Q: How does a binder grip a surface that mixes acidic side chains, exposed strands and small greasy patches? That is the problem posed by this site on the acetolactate synthase small subunit from Kytococcus.

The target is: MKRHALSVTAENHPGVLTKVCGLFATRDANIQYLAAAPTLQKGVSHMTIVVRANDQFDVEDLITHVEQVPHVVAVEAIDDVDAVATELQTTADRAPRTVGSLTQRAF

The starting nanobody is: QVQLQESGGGLVQAGGSLRLSCAVSGITPSSYVMYWYRQAPGKQRELVAIILRKGRTYYADSAKGRFTISRDNTKNTVYLQMDNLKPEDTAVYYCNAWYVIRGYWGQGTQVTVSS

Co-folded model of the target and the binder:
Amino acid sequence: MKRHALSVTAENHPGVLTKVCGLFATRDANIQYLAAAPTLQKGVSHMTIVVRANDQFDVEDLITHVEQVPHVVAVEAIDDVDAVATELQTTADRAPRTVGSLTQRAF
Amino acid sequence: QVQLQESGGGLVQAGGSLRLSCAVSGITPSSYVMYWYRQAPGKQRELVAIILRKGRTYYADSAKGRFTISRDNTKNTVYLQMDNLKPEDTAVYYCNAWYVIRGYWGQGTQVTVSS
């Protein structure tokens, strides 16, 4: 089992997140973290997704298909998956110390 | 601590050029997506350009063919080259870096294009 991280920029539109998530499910990739937030002032959102998948998972093929989803502006694999996952886990935990001003939840 | 500092704004005649810089500290080079936004007086802030971690770029229709976004990871700096400037490009320009789940903003730099 290996982890992969994606960064997705998309226009705010119903069904975009559903379509993107469906592409992971059809490839047996389990979403470990999902964070989505609007980029301030415009109808554009940013999503960060961490998945676990087996050795047959092809992240470049996934990216190609995510790029074809209507309203997706940009898709990119993030190389430092462990740093991304640590940041998302730290934000999700309710640790005794305050670590930031915003909290996002994943699945 | 993450800090973004814009520079390179100023007054320029229509048809002229400017290069804006966004110097970034506190985030590893190539680990963030950079956006350029602009806000004209009395208008909402609007997206101008995007550069991804690995260098792929996207532009708003108003910027295509005139503006070029680029990054220099050795200086941890993102640039916006603006050519053939028009009075309609007059605005405060902001850089915005997105790292994982947080967006960070610079203070803005004024661009004024006189006719």
């Amino acid at each position: 089992m290996k982890r992969h991280a994606l960064s997705v920029t998309a226009e705010n539109h119903p069904g975009v997140l559903t379509k993107v998530c469906g592409l992971f499910a059809t490839r047996d990739a389990n979403i470990q973290y999902l964070a989505a937030a609007p980029t301030l002032q415009k109808g554009v959102s940013h999503m960060t997704i961490v998945v676990r998948a087996n050795d047959q998972f092809d992240v470049e093929d996934l990216i190609t298909h995510v790029e074809q989803v209507p309203h997706v502006v940009a898709v990119e694999a993030i190389d430092d998956v462990d740093a991304v996952a640590t940041e998302l886990q730290t934000t999700a935990d309710r640790a005794p110390r305050t670590v930031g001003s915003l909290t996002q939840r994943a699945f | 601590q993450v800090q973004l500092q814009e520079s390179g704004g100023g007054l320029v005649q229509a048809g002229g050029s400017l290069r804006l810089s966004c110097a970034v500290s506190g985030i590893t080079p190539s680990s963030y997506v950079m956006y350029w936004y602009r806000q004209a007086p009395g208008k909402q802030r609007e997206l101008v350009a995007i550069i991804l971690r690995k260098g792929r770029t996207y532009y708003a229709d108003s910027a295509k063919g005139r503006f070029t976004i680029s990054r220099d990871n050795t200086k941890n700096t993102v640039y916006l080259q603006m050519d053939n400037l028009k009075p309609e490009d007059t605005a405060v320009y902001y850089c915005n870096a997105w790292y994982v789940i947080r967006g960070y903003w610079g203070q803005g730099t004024q661009v004024t294009v006189s006719s």

A: It needs suitable partners for charges, backbone groups and hydrocarbon alike. All structures and binding changes here are computed by a model rather than measured. Numbering runs sequentially along each chain, not by an antibody scheme.

At the start, the binder's CDR2 loop lies along target Val73 to Glu76, with basic side chains facing nearby acids. Its CDR3 loop reaches target His46, Thr48 and the helix carrying Val84 and Leu88.

Q: Briefly: Y35T/L52Y/V100K and binding?

A: The trial greatly impairs predicted binding. Binder Tyr35 originally hydrogen-bonds to target Thr9, binder Leu52 rests on target Ala74 and Glu76, and binder Val100 sits against the helix. Lysine may put charge among the helix's greasy side chains, but the variant has no reliable placement, and the blame cannot be divided.

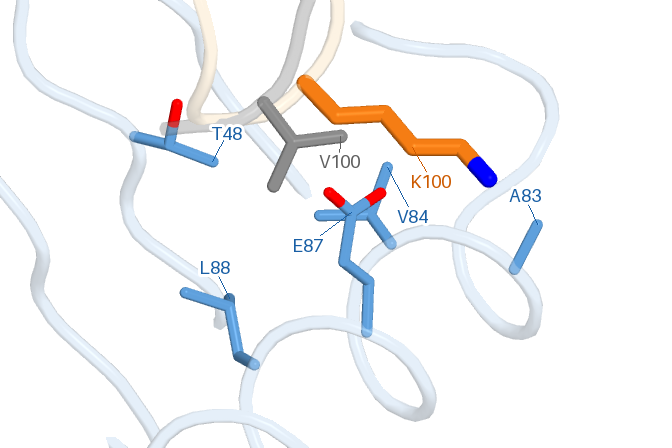
V100K is shown near target Thr48, Val84, Glu87 and Leu88, with the old side chain gray, the new one orange and target residues blue. Only one of the repeated predictions is pictured each time, with dashes for its possible hydrogen bonds; the text goes by what most predictions agree on, which may be fewer bonds.

Q: Which direction does binding move with L52E/R56I/Y58F?

A: Sharply downward in the prediction, leaving no trustworthy pose. Glutamate brings negative charge near target Glu76, while isoleucine cannot keep binder Arg56's salt bridge to target Glu67. A less positive CDR2 plausibly suits this acidic surface poorly. Binder Tyr58, over target Val73 and Ala74, also loses its hydroxyl.

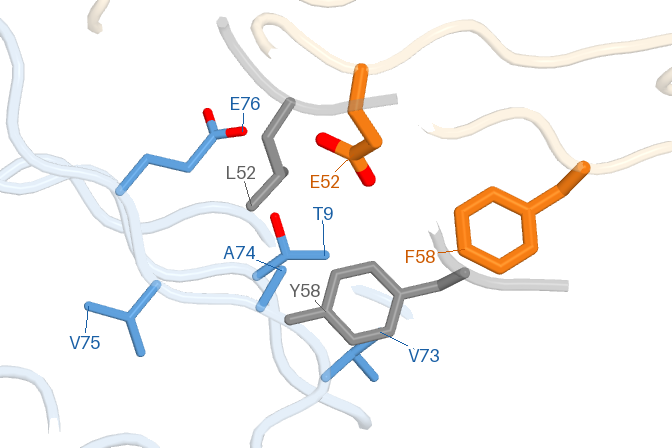
L52E and Y58F appear beside target Val73, Ala74 and Glu76.

Q: Would Y35K/Y58I hurt the binder's grip?

A: Yes, it is expected to weaken binding. The mutations remove the rings lying on target Thr9 and on target Val73 and Ala74. Flexible lysine and branched isoleucine may cover these strands less well, though their placement is uncertain.

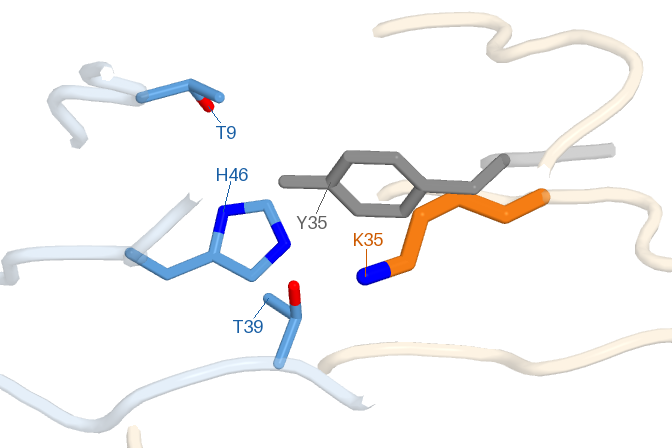
Y35K appears with target Thr9, Thr39 and His46.

Q: In short, what does I101Y/R102I do to binding?

A: It has essentially no predicted effect, so the starting design remains the current lead. Binder Ile101 touches target Leu88 and Thr91. Tyrosine keeps both, reaches target Glu87 and hydrogen-bonds to Thr91, without evident benefit. Neither residue at binder position 102 makes a stable contact here.

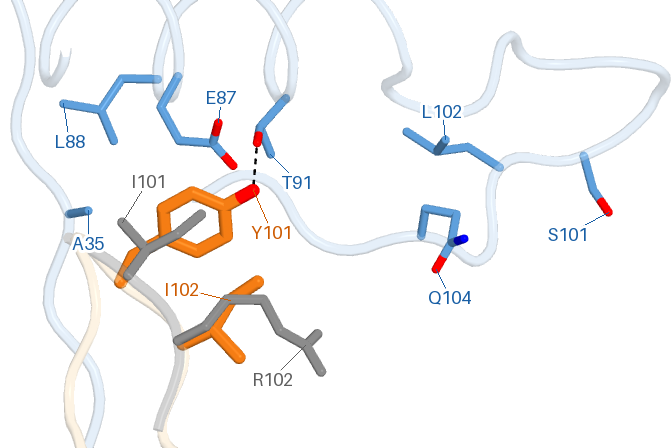
I101Y and R102I are drawn with target Glu87, Leu88 and Thr91.

Q: Which way does binding go with I50T/K54H/R102W?

A: Far downward, by prediction, and the binder's position becomes uncertain. Binder Lys54 has a backbone hydrogen bond to target Glu76 and a salt bridge to target Asp79, and mostly neutral histidine probably forfeits the bridge. Binder Ile50 only grazes the target and Arg102 has no fixed partner, but their replacements could also contribute.

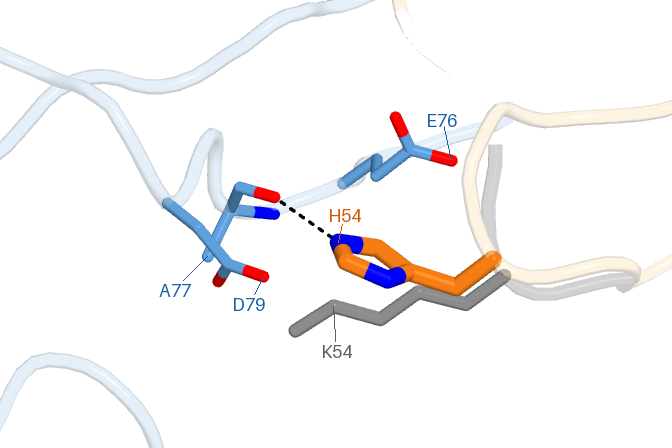
K54H is shown beside target Glu76, Ala77 and Asp79.

Q: Would P29F loosen the grip?

A: No, it improves predicted binding and becomes the current lead. Neither proline nor phenylalanine at this CDR1 position holds a target contact. Elsewhere, binder Tyr35 gains packing against target His46, and binder Val100 against target Thr48. Binder Leu52 leaves target Ala74, and binder Trp98 loses target Ala37 and its hydrogen bond to His46. Replacing rigid proline may let the loops settle differently.

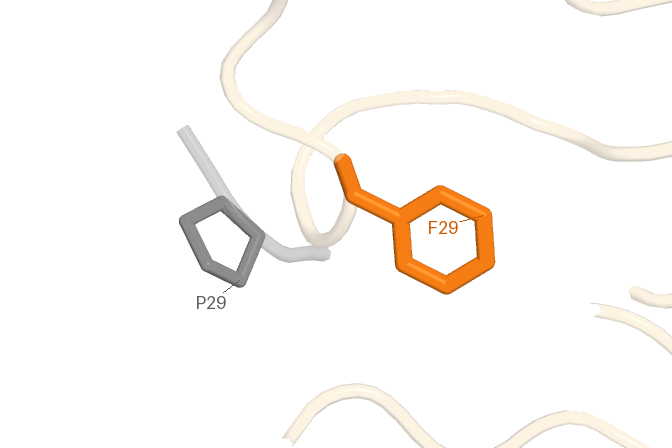
P29F is shown with no target residue close enough to draw.

Q: Briefly: Y58V/Y99I/V100P and binding?

A: Modelled binding is severely impaired, with no dependable pose. Binder Val100 makes a backbone hydrogen bond to target Thr48, which proline could disrupt because it lacks an amide hydrogen and restricts the chain. Valine also removes binder Tyr58's ring and its hydrogen bond to target Glu67 in the current lead. Binder Tyr99 has only a glancing helix contact to lose.

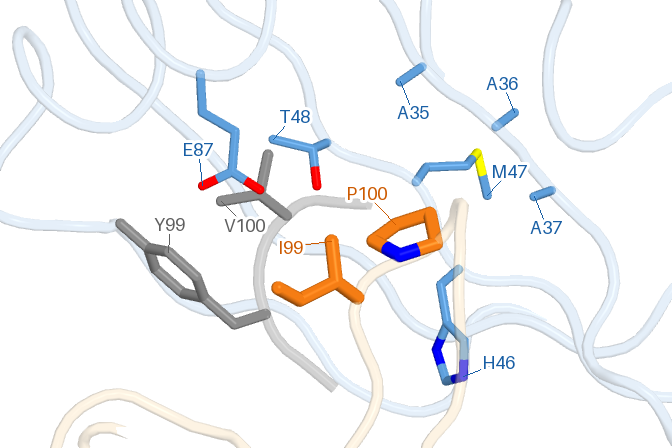
V100P and Y99I, laid onto the earlier design's pose, appear near target His46, Thr48 and Glu87.

Q: Where does binding move with S30K?

A: Nowhere; the prediction stays about flat, and the mutation is not kept. Neither serine nor lysine engages the target from this CDR1 position. Binder framework residues Tyr37 and Arg45 pick up contacts with target Gln41, to no clear advantage.

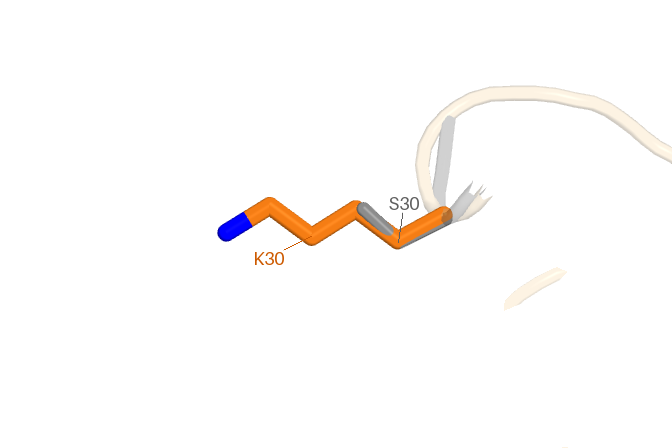
S30K is shown without target residues, as none lies close enough.

Q: Would I50V/R56L/W98R hurt the binder's hold?

A: Yes, predicted binding weakens greatly. In the current lead, binder Ile50 lies against target Thr9 and Val73, binder Arg56 pairs with target Glu67, and binder Trp98 leans on target His46. The variant cannot be placed reliably, but a shorter side chain, a lost charge pair and a missing ring could each cost something.

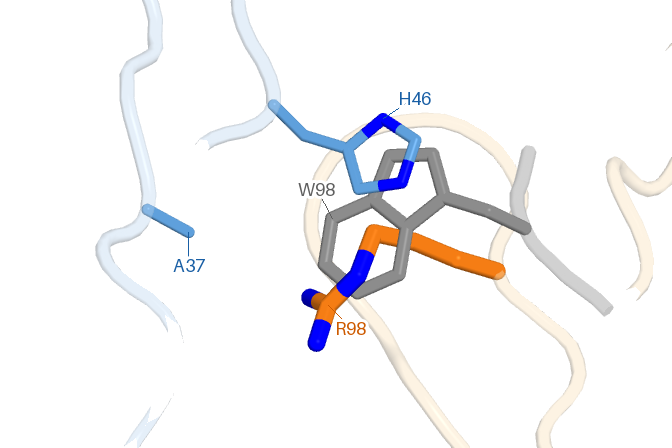
W98R is drawn beside target Ala37 and His46.

Q: R53T/R102H and binding?

A: The pair improves it in the model, and both join the current lead. Binder Thr53 keeps the backbone hydrogen bond to target Glu76 and replaces arginine's salt bridge with a hydrogen bond. Binder Arg102, which by now pairs with target Glu87, likewise gives way to a hydrogen-bonding histidine. Binder Leu47 also gains contact with target Val44. Compact polar groups may fit well here, but neither mutation is isolated.

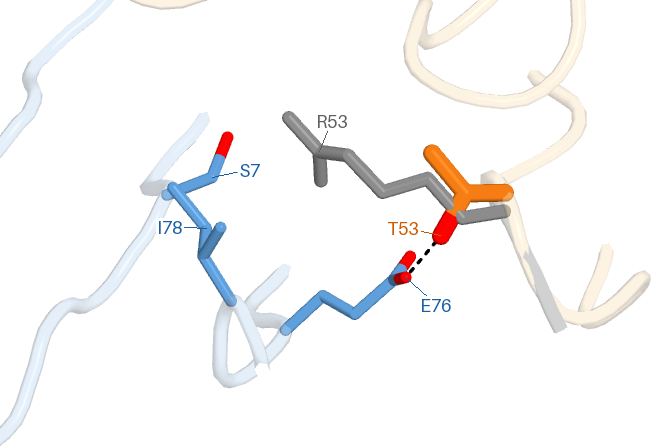
R53T appears with target Ser7, Glu76 and Ile78.

Q: Which direction does Y58W/G103N take binding?

A: Neither; computed binding stays about level, and the current lead stands. Tryptophan keeps binder Tyr58's contact with target Val73 but loses target Ala74, suggesting that another aromatic ring is tolerated. Binder position 103 has no lasting contact as glycine or asparagine.

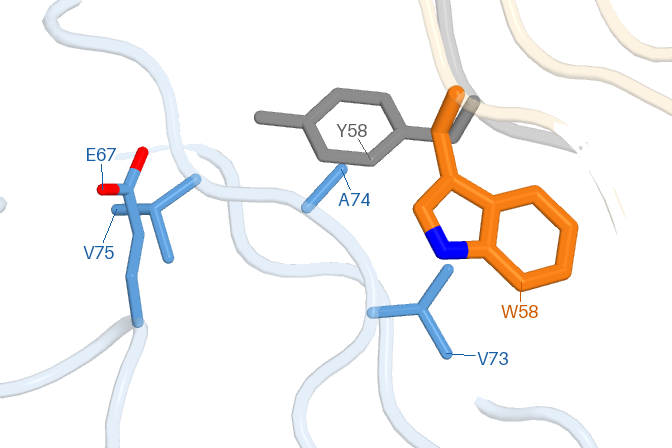
Y58W is shown with target Glu67, Val73 and Ala74.

Q: Would T53R/Y99H/G103N weaken the grip?

A: No, it is predicted to strengthen it, and all three are carried forward. Restored binder Arg53 regains the salt bridge to target Glu76, hydrogen-bonds to target Ser7 and lies along target Ile78. Binder His99 brushes Ile78 instead of the helix, and binder Asn103 grazes target His46. Nearby, binder Trp98 gains target Ser7 and Met47. Since threonine also features in an improvement, the benefit may owe as much to CDR3 resettling as to arginine.

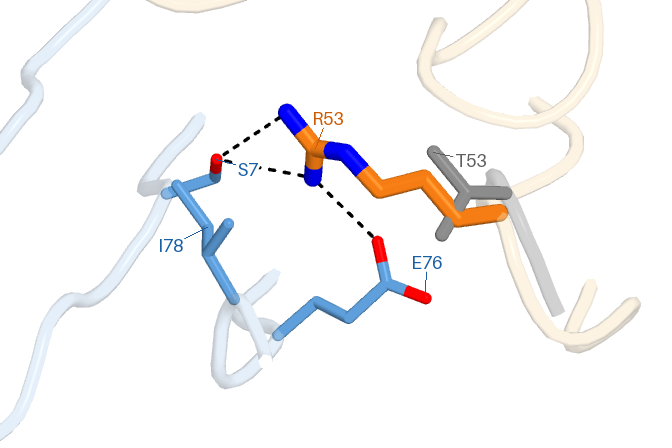
T53R is drawn beside target Ser7, Glu76 and Ile78.

Q: Briefly: L52Y/R53V/W98T and binding?

A: Predicted binding is badly impaired, and no credible pose emerges. Valine cannot make binder Arg53's polar side-chain contacts, and threonine is probably too small to replace binder Trp98 across target Ser7, Val8, His46 and Met47. Tyrosine may also crowd binder Leu52's place against target Glu76.

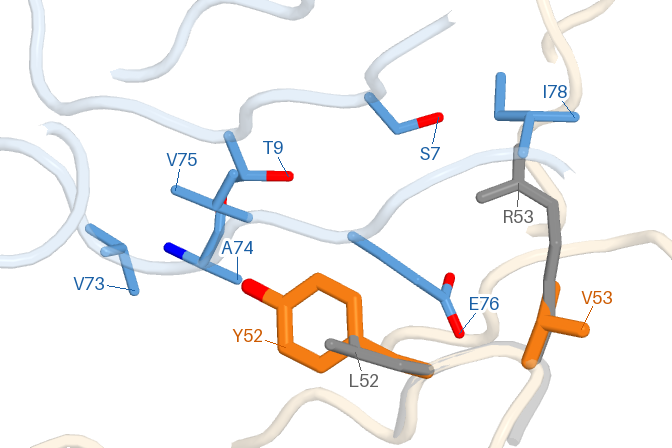
L52Y and R53V, laid onto the earlier design's pose, appear with target Ser7, Ala74, Glu76 and Ile78.

Q: Which way does binding move with I50L/R56K/Y58W?

A: Upward in the prediction, making this the current lead. Binder Leu50 keeps target Thr9 and trades target Val73 for Ala74, while binder Trp58 covers Val73 and gives up Ala74. Binder Lys56 preserves the salt bridge to target Glu67. Leucine and tryptophan may share the strand more comfortably, though no single mutation can take the credit.

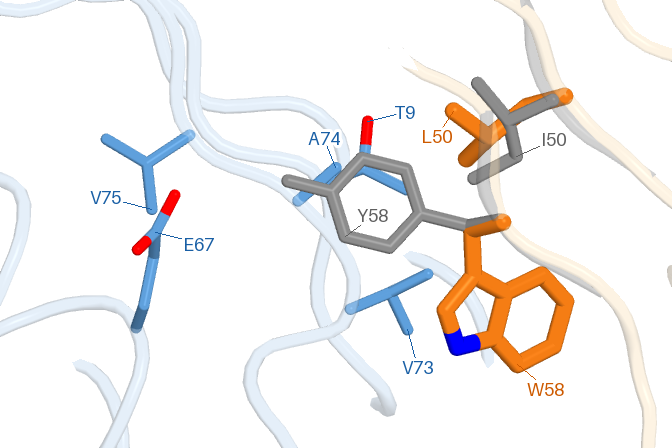
I50L and Y58W are shown against target Thr9, Val73 and Ala74.

Q: Would L52H/R53K hurt the binder's grip?

A: Yes, modelled binding weakens drastically, leaving the new contacts unknown. Histidine puts a polar ring where binder Leu52 meets target Ala74 and Glu76. Lysine keeps binder Arg53's charge but lacks its broad hydrogen-bonding group, so it may not span target Ser7 and Glu76. Either mutation could be responsible.

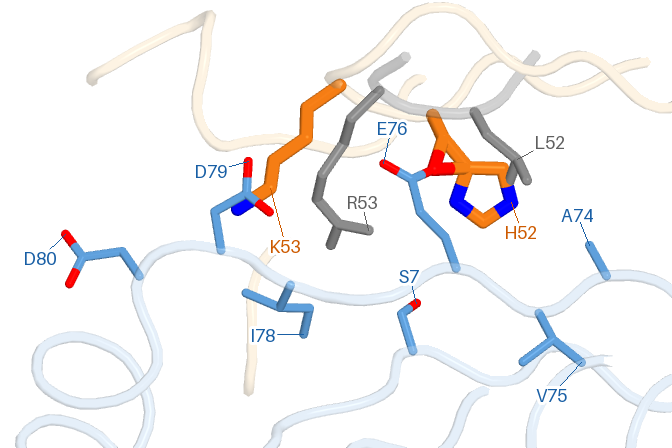
R53K and L52H appear near target Ser7, Ala74, Glu76 and Ile78.

Q: In brief, what does Y35F/R53W/K56W do?

A: It greatly impairs predicted binding, with no convincing pose. Phenylalanine lacks the hydroxyl with which binder Tyr35 bonds to target Thr9 and His46. The tryptophans replace the charges facing target Glu76 and Glu67 with bulk, probably a poor match for those acids.

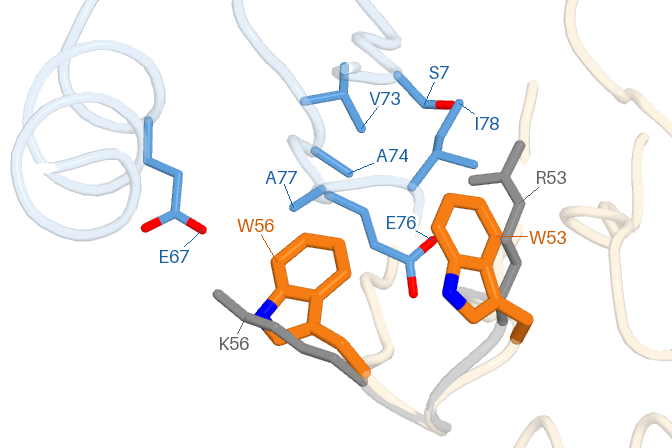
R53W and K56W, laid onto the earlier design's pose, are drawn with target Ser7, Glu67 and Glu76.

Q: Which design comes out best overall?

A: The one carrying P29F/I50L/R56K/Y58W/Y99H/R102H/G103N. It is predicted to bind far better than the start, with a confidently modelled interface.

Its sequence is: QVQLQESGGGLVQAGGSLRLSCAVSGITFSSYVMYWYRQAPGKQRELVALILRKGKTWYADSAKGRFTISRDNTKNTVYLQMDNLKPEDTAVYYCNAWHVIHNYWGQGTQVTVSS

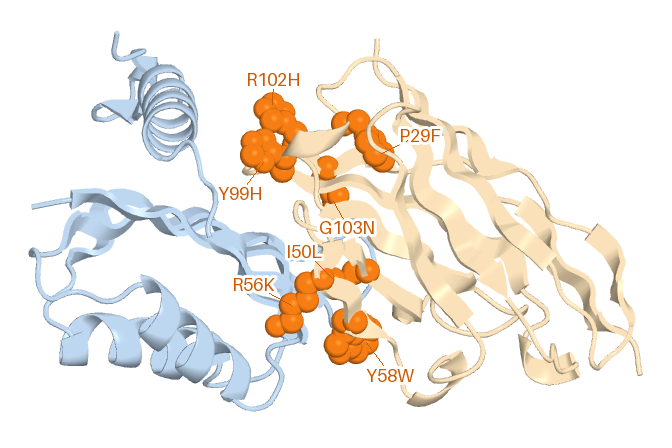
The whole final complex shows the target in pale blue and the binder in pale orange, with side chains that differ from the start as orange spheres.

Q: What does this target want from a binder?

A: The predictions favor a basic CDR2, with binder Arg53, Lys54 and Lys56 facing target Glu76, Asp79 and Glu67. Position 56 accepts arginine or lysine, and 53 also accepts hydrogen-bonding threonine. Over the target's strands, they favor aliphatic side chains at binder positions 50 and 52, an aromatic ring at 58, tyrosine at 35 and tryptophan at 98. Against the helix, they favor binder Val100, a sizeable hydrophobic residue at 101 and histidine at 102. Away from the interface, binder Phe29 is the only individually isolated gain.

The predictions disfavor stripping positive charge from several of these CDR2 sites, shrinking the aromatic contacts, placing polar or bulky groups at 52, and putting charge or proline at 100. Those warnings come from combined mutations, so each remains an inference.